The starting design was a helical minibinder of 79 residues, and it had no clearly defined seat on its target, an F5/8 type C domain-containing protein from Actinomycetes.

Target sequence, possibly a single domain of the protein: MPSSTLHLIENCFVTDSSGCHRYDFWNEQALFDGRPDTGWCPPSRTEPFTEYLDIDLGSVCTPVRIRIQRRPAPKVSTGFPPILCVVAFPDGQPPRTVLSEEDIQAPAGGWWEHDLEPVPTRRLRLEAPNRIQRPNGTYVLQFMQLQLLEQ

Starting binder sequence: DLFDDKQMTLLYKQFKYFVKVVLLDVKNGDPNARKQAKKAYNFGKLFIPRFPKDNPLGIELIAEMEKMLAELEEVIKNH

All structures and binding effects described here were computed, and none is an experimental measurement. Each variant was made from and compared with the parent, meaning the best design up to that point.

The first variant combined L10P in the binder's first helix with F43Y/L46D/R50S in its second, at positions with no assignable partners. Think of this set as a predicted downgrade to binding. The binder's placement remained uncertain, so contacts could not explain the decline.

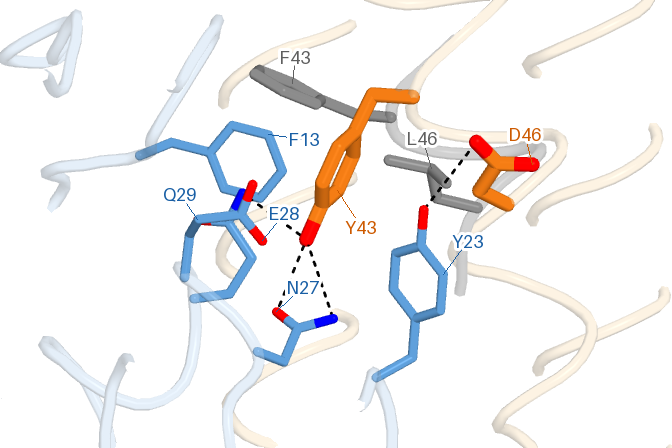
F43Y/L46D near target Phe13, Tyr23 and Gln29, with the old binder laid onto the new pose (old side chains gray, new ones orange, target residues blue). Only one of the repeated predictions is pictured each time, with dashes for its possible hydrogen bonds; the description keeps to bonds found in a majority of the models.

Q14N shortened a first-helix glutamine whose partners were likewise unknown. Predicted affinity stood far above that of the parent. The binder now had a defined seat, where Asn14 made a backbone hydrogen bond to target Tyr23, hydrogen-bonded to Glu28 and lay against Gln29. The shorter amide probably suited the spacing of this polar patch. This variant became the parent.

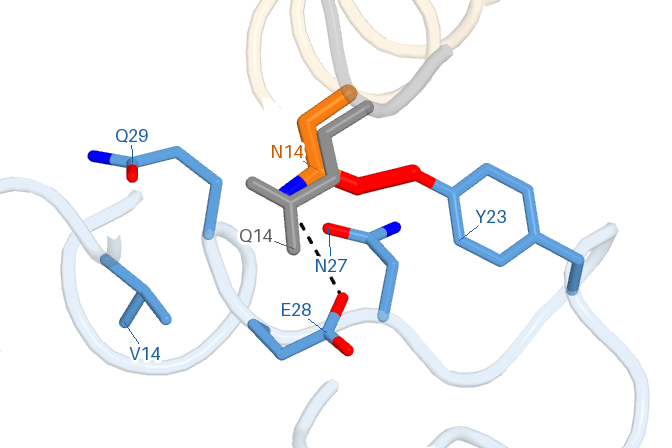
Q14N among target Tyr23, Asn27, Glu28 and Gln29.

F3M/N14M/F43A/L46T replaced that asparagine and three binder residues resting on target Phe13. Swapped into the parent, these substitutions severely impaired modelled binding. No reliable docking remained, perhaps because polar and hydrophobic contacts were disturbed together.

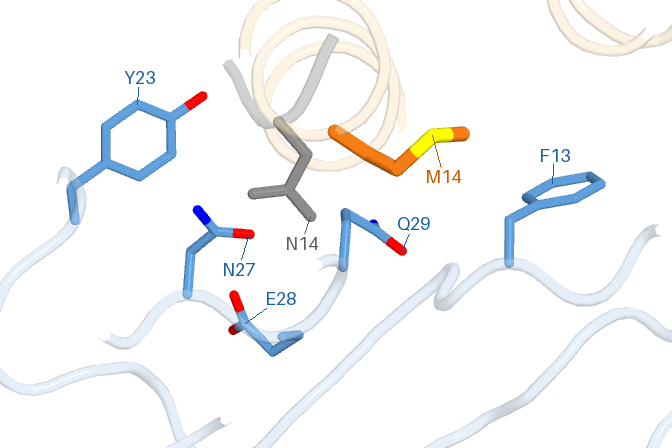
N14M with target Phe13, Tyr23, Glu28 and Gln29.

L11F enlarged a first-helix leucine that also touched target Phe13. It amounted to a large downgrade in predicted binding. The new ring still met Phe13, but binder Lys6 lost its packing against target Asp16, as did binder Leu10 against Val14 and Asp16. The added bulk may have displaced the helix.

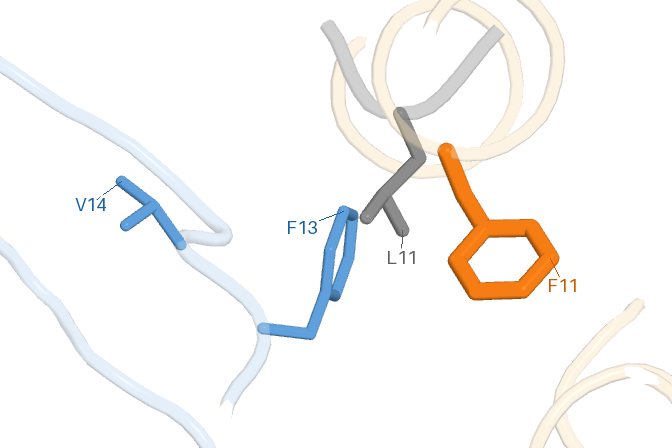
L11F beside target Phe13 and Val14.

L11S put a small polar residue in place of the same leucine. Computed affinity fell far below the parent's, and the binder's position became uncertain. Serine presumably offered too little nonpolar surface to target Phe13.

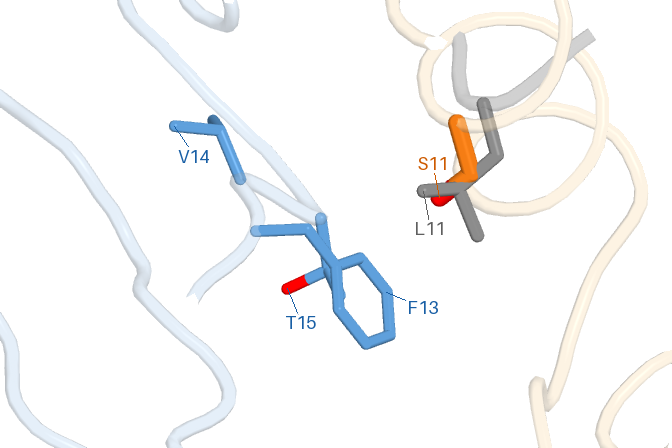
L11S near target Phe13, Val14 and Thr15.

N14W/D25A/F43A/F47I altered the binder's hydrogen-bonding asparagine, an aspartate paired with target Arg35, and two phenylalanines on target Phe13. Together they sharply weakened predicted binding. Binder Trp14 retained target Tyr23 and Gln29 but lacked the bond to Glu28. Binder Ile47 still reached Phe13, while neither alanine had a lasting partner. The loss could not be assigned to any one substitution.

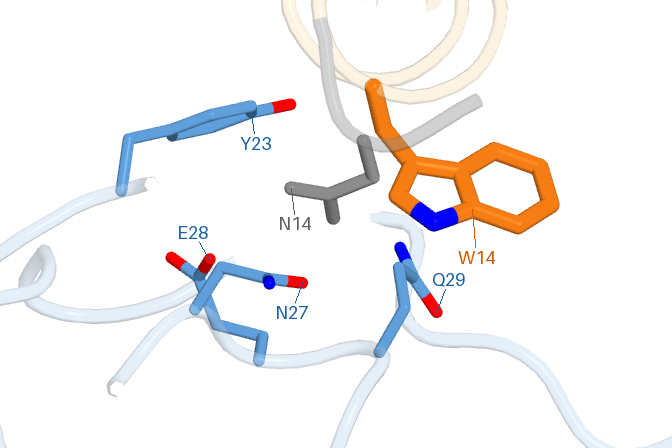
N14W among target Tyr23, Asn27, Glu28 and Gln29.

Q7S/L11M/N14W/F43N changed binder Gln7, which lay against target Thr15, along with two partners of target Phe13 and the asparagine bonded to Glu28. Think of the combination as a major downgrade to modelled binding. The complex lost its definition, leaving the individual effects unresolved.

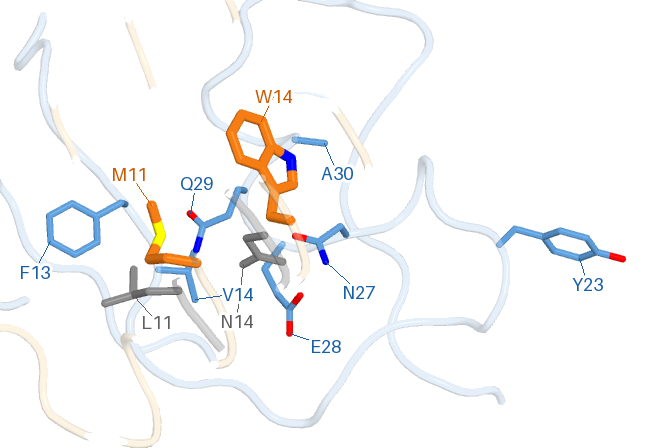
N14W/L11M with target Phe13, Tyr23, Glu28 and Gln29.

L11Y exchanged the leucine on target Phe13 for tyrosine. Expected affinity stood well beneath the parent's, a large drop, and no dependable binding mode emerged. As with phenylalanine, an aromatic ring seemed a poor fit for this space.

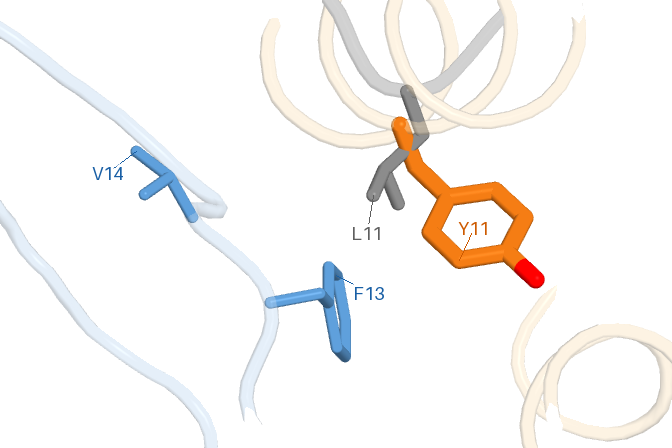
L11Y beside target Phe13 and Val14.

R50P removed a second-helix arginine that formed a salt bridge with target Asp56, close to the like-charged target Arg122. Introduced into the parent, it greatly impaired predicted binding. The binder could no longer be placed reliably. Loss of the ion pair was a likely cause, possibly compounded by proline's strain on the helix.

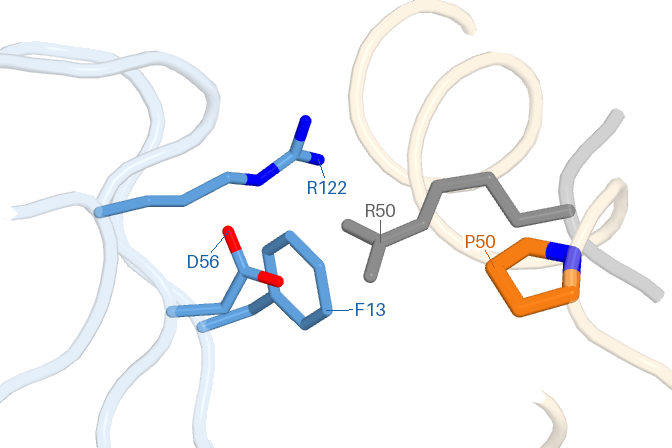
R50P near target Phe13, Asp56 and Arg122.

L11D introduced a carboxylate where leucine had met target Phe13. This was a steep downgrade to computed binding. No settled arrangement remained, plausibly because burying a charge against a nonpolar ring is costly.

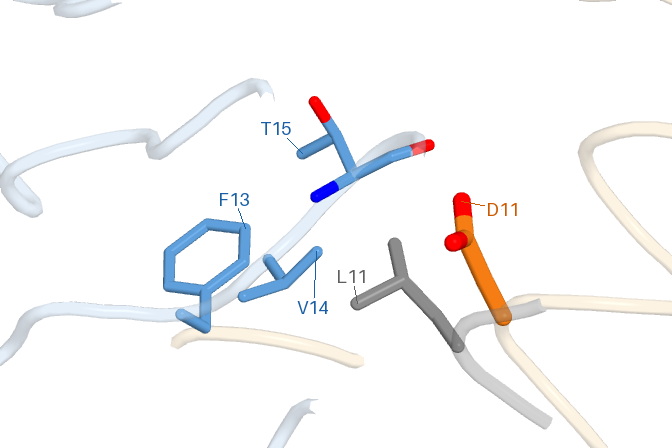
L11D near target Phe13, Val14 and Thr15, with the variant laid onto the earlier design's pose.

F3K replaced a binder loop phenylalanine that leaned on target Phe13. Predicted affinity dropped far below that of the parent, and the docking became ambiguous. Although outside the helices, binder Phe3 apparently helped complete the hydrophobic cover over that ring.

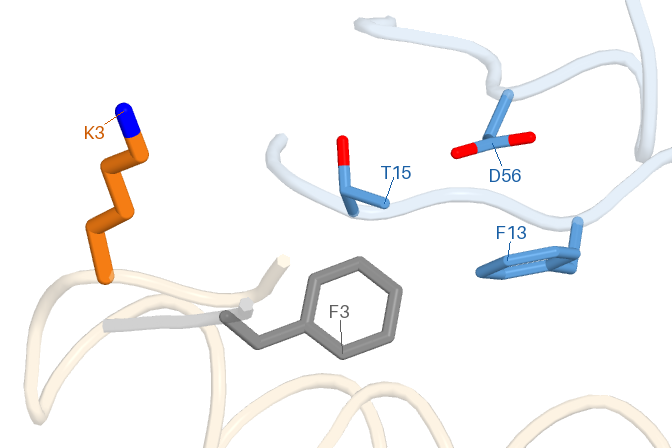
F3K with target Phe13, Thr15 and Asp56.

Y17T trimmed a first-helix tyrosine that lay across target Tyr23, Asp24 and Asn27 and hydrogen-bonded to the Asp24 backbone. In the parent, it left modelled binding essentially unaltered. Threonine touched Asp24 and bonded to the Tyr23 backbone, although some packing elsewhere lapsed, including that of binder Phe43 on target Phe13. The replacement hydrogen bond may have offset the missing ring. The parent kept its tyrosine.

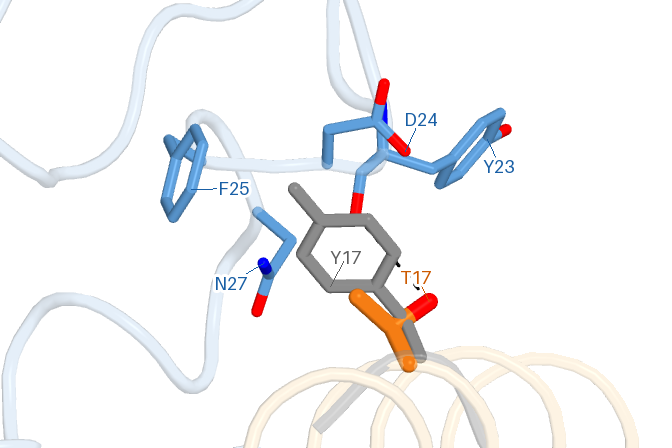
Y17T beside target Tyr23, Asp24, Phe25 and Asn27.

L10R changed a first-helix leucine spanning target Val14, Thr15 and Asp16. Think of it as a large predicted downgrade to binding. The binder had no clear seat afterward, suggesting that compact nonpolar packing mattered more here than a possible charge pair with Asp16.

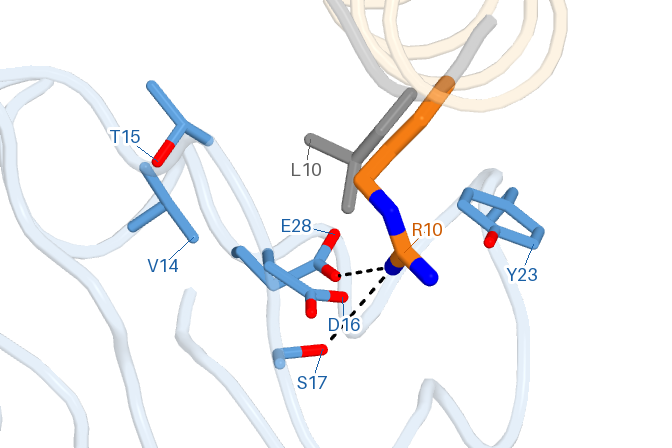
L10R near target Val14, Thr15, Asp16 and Glu28.

R50Y put tyrosine in place of the arginine paired with target Asp56. Computed affinity stood below the parent's. The tyrosine found no stable partner and the binder shifted: its Asn14 gained contacts with target Phe13, Val14 and Asn27, while its Phe3 and Lys6 lost Phe13 and Asp16, respectively. The new contacts may have partly cushioned the loss of the salt bridges.

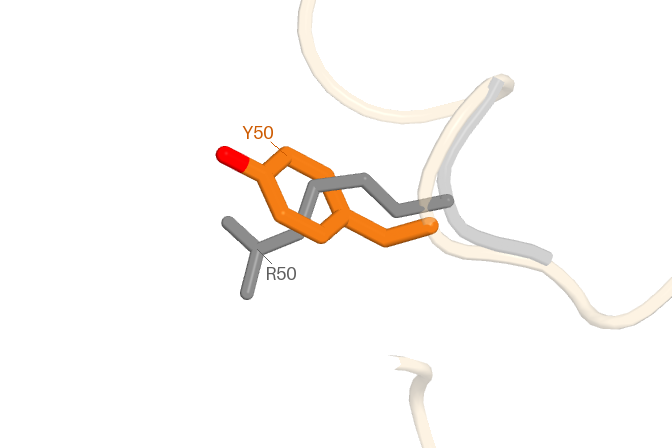
R50Y, with the old binder laid onto the new pose and no target residue near enough to draw.

N14K replaced the asparagine bonded to target Tyr23 and Glu28. Swapped into the parent, it heavily impaired predicted binding and left the orientation unresolved. Despite the nearby glutamate, a long cationic chain apparently could not reproduce the short amide's geometry.

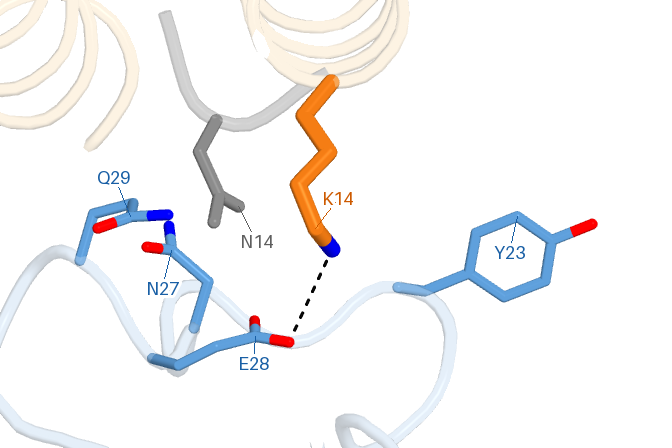
N14K among target Tyr23, Asn27, Glu28 and Gln29.

R50L made the binder's partner for target Asp56 aliphatic. The result was a severe downgrade to expected binding, with no trustworthy placement. Because leucine suits helices, this pointed to the lost salt bridge, though contacts did not establish why tyrosine had cost less.

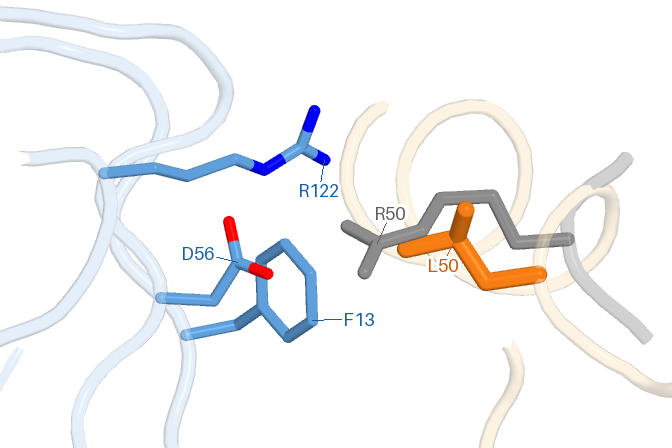
R50L near target Phe13, Asp56 and Arg122.

L46H altered a second-helix leucine nestled against target Asn11, Phe13 and Gly58. Modelled affinity lay far below that of the parent. Histidine instead packed against and hydrogen-bonded to target Arg122. Other contacts rearranged, and binder Phe3 left target Phe13. The new bonds probably could not repay the thinner cover on that ring.

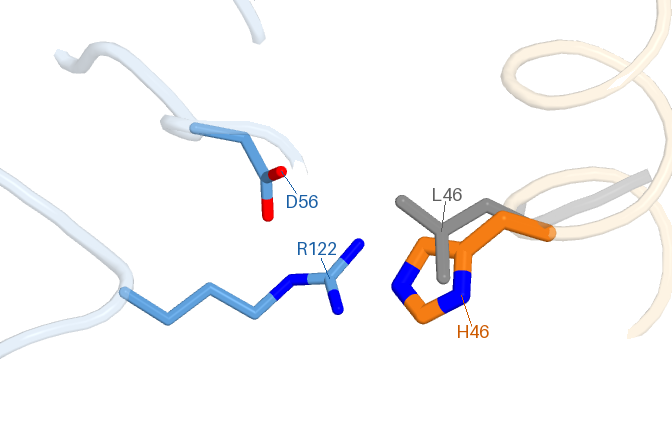
L46H with target Asp56 and Arg122, the old binder laid onto the new pose.

F47I, this time alone, replaced a second-helix ring resting on target Phe13. Placed in the parent, it strongly boosted predicted binding. Isoleucine kept the contact and binder Asn14 gained packing against target Asn27, while some packing along target Val14 to Asp16 was lost. A smaller branched chain may have fitted the cluster better, although the contacts hardly explained so large a gain. The substitution was carried forward; its earlier companions had evidently masked its benefit.

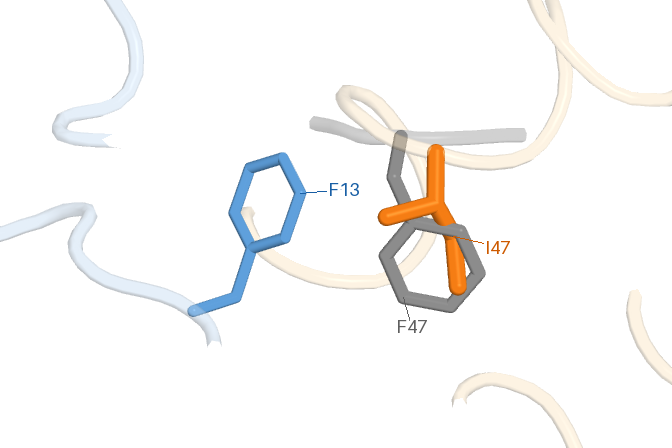
F47I against target Phe13.

K13L/Y17G/L23Q/L46I changed a binder lysine paired with target Glu28, the tyrosine on target Asp24 and Asn27, a leucine without a regular partner, and the leucine on target Asn11, Phe13 and Gly58. Think of the set as an upgrade to predicted binding. Binder Leu13 met target Tyr23, and Ile46 retained Asn11 and Phe13, whereas Gly17 only grazed the target and Gln23 had no lasting contact. Binder Val21 and Leu24 gained packing on target Phe25, and binder Gln36 on target Arg35. Broader packing may have helped, but no substitution could be credited alone. All four were kept.

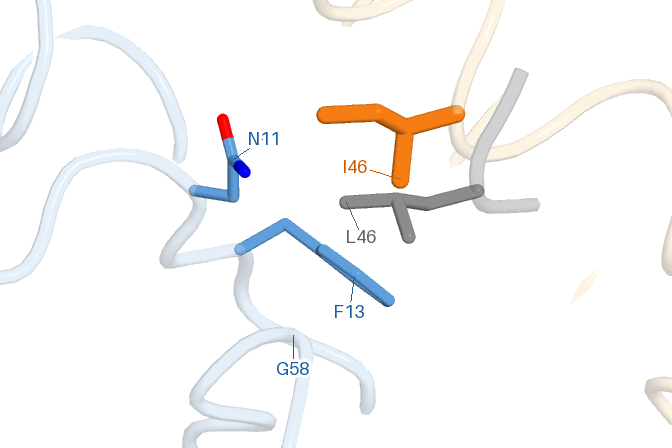
L46I with target Asn11, Phe13 and Gly58.

The best design overall thus carried K13L/Q14N/Y17G/L23Q/L46I/F47I. It had a well-defined modelled interface and was predicted to bind far better than the starting design.

Its sequence: DLFDDKQMTLLYLNFKGFVKVVQLDVKNGDPNARKQAKKAYNFGKIIIPRFPKDNPLGIELIAEMEKMLAELEEVIKNH

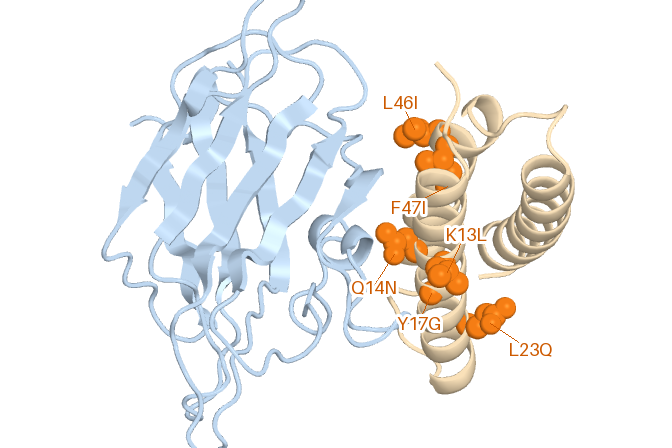
The whole final complex, with the target pale blue, the binder pale orange and side chains differing from the start as orange spheres.

The predictions favored a closely fitted hydrophobic cluster around target Phe13, formed in the best design by binder Phe3, Phe43, Ile46 and Ile47. Shape appeared to matter alongside hydrophobicity: isoleucine outperformed phenylalanine at binder position 47, and leucine at 11 surpassed aromatic, small polar and acidic replacements. Binder Leu10 was preferred to arginine along target Val14 to Asp16. The best-supported polar anchors were binder Asn14, a short amide beside target Asn27, Glu28 and Gln29, and binder Arg50, opposite target Asp56.

Around this core, binder Lys6 and Asp25 paired with target Asp16 and Arg35, and binder Leu13, Val21 and Leu24 covered target Tyr23 and Phe25, though none of these was tested singly. Binder position 17 tolerated smaller residues. The predictions argued against positive charge at binder positions 3 and 10, long side chains at 14, histidine at 46, and giving up the leucine at 11 or the salt bridge at 50.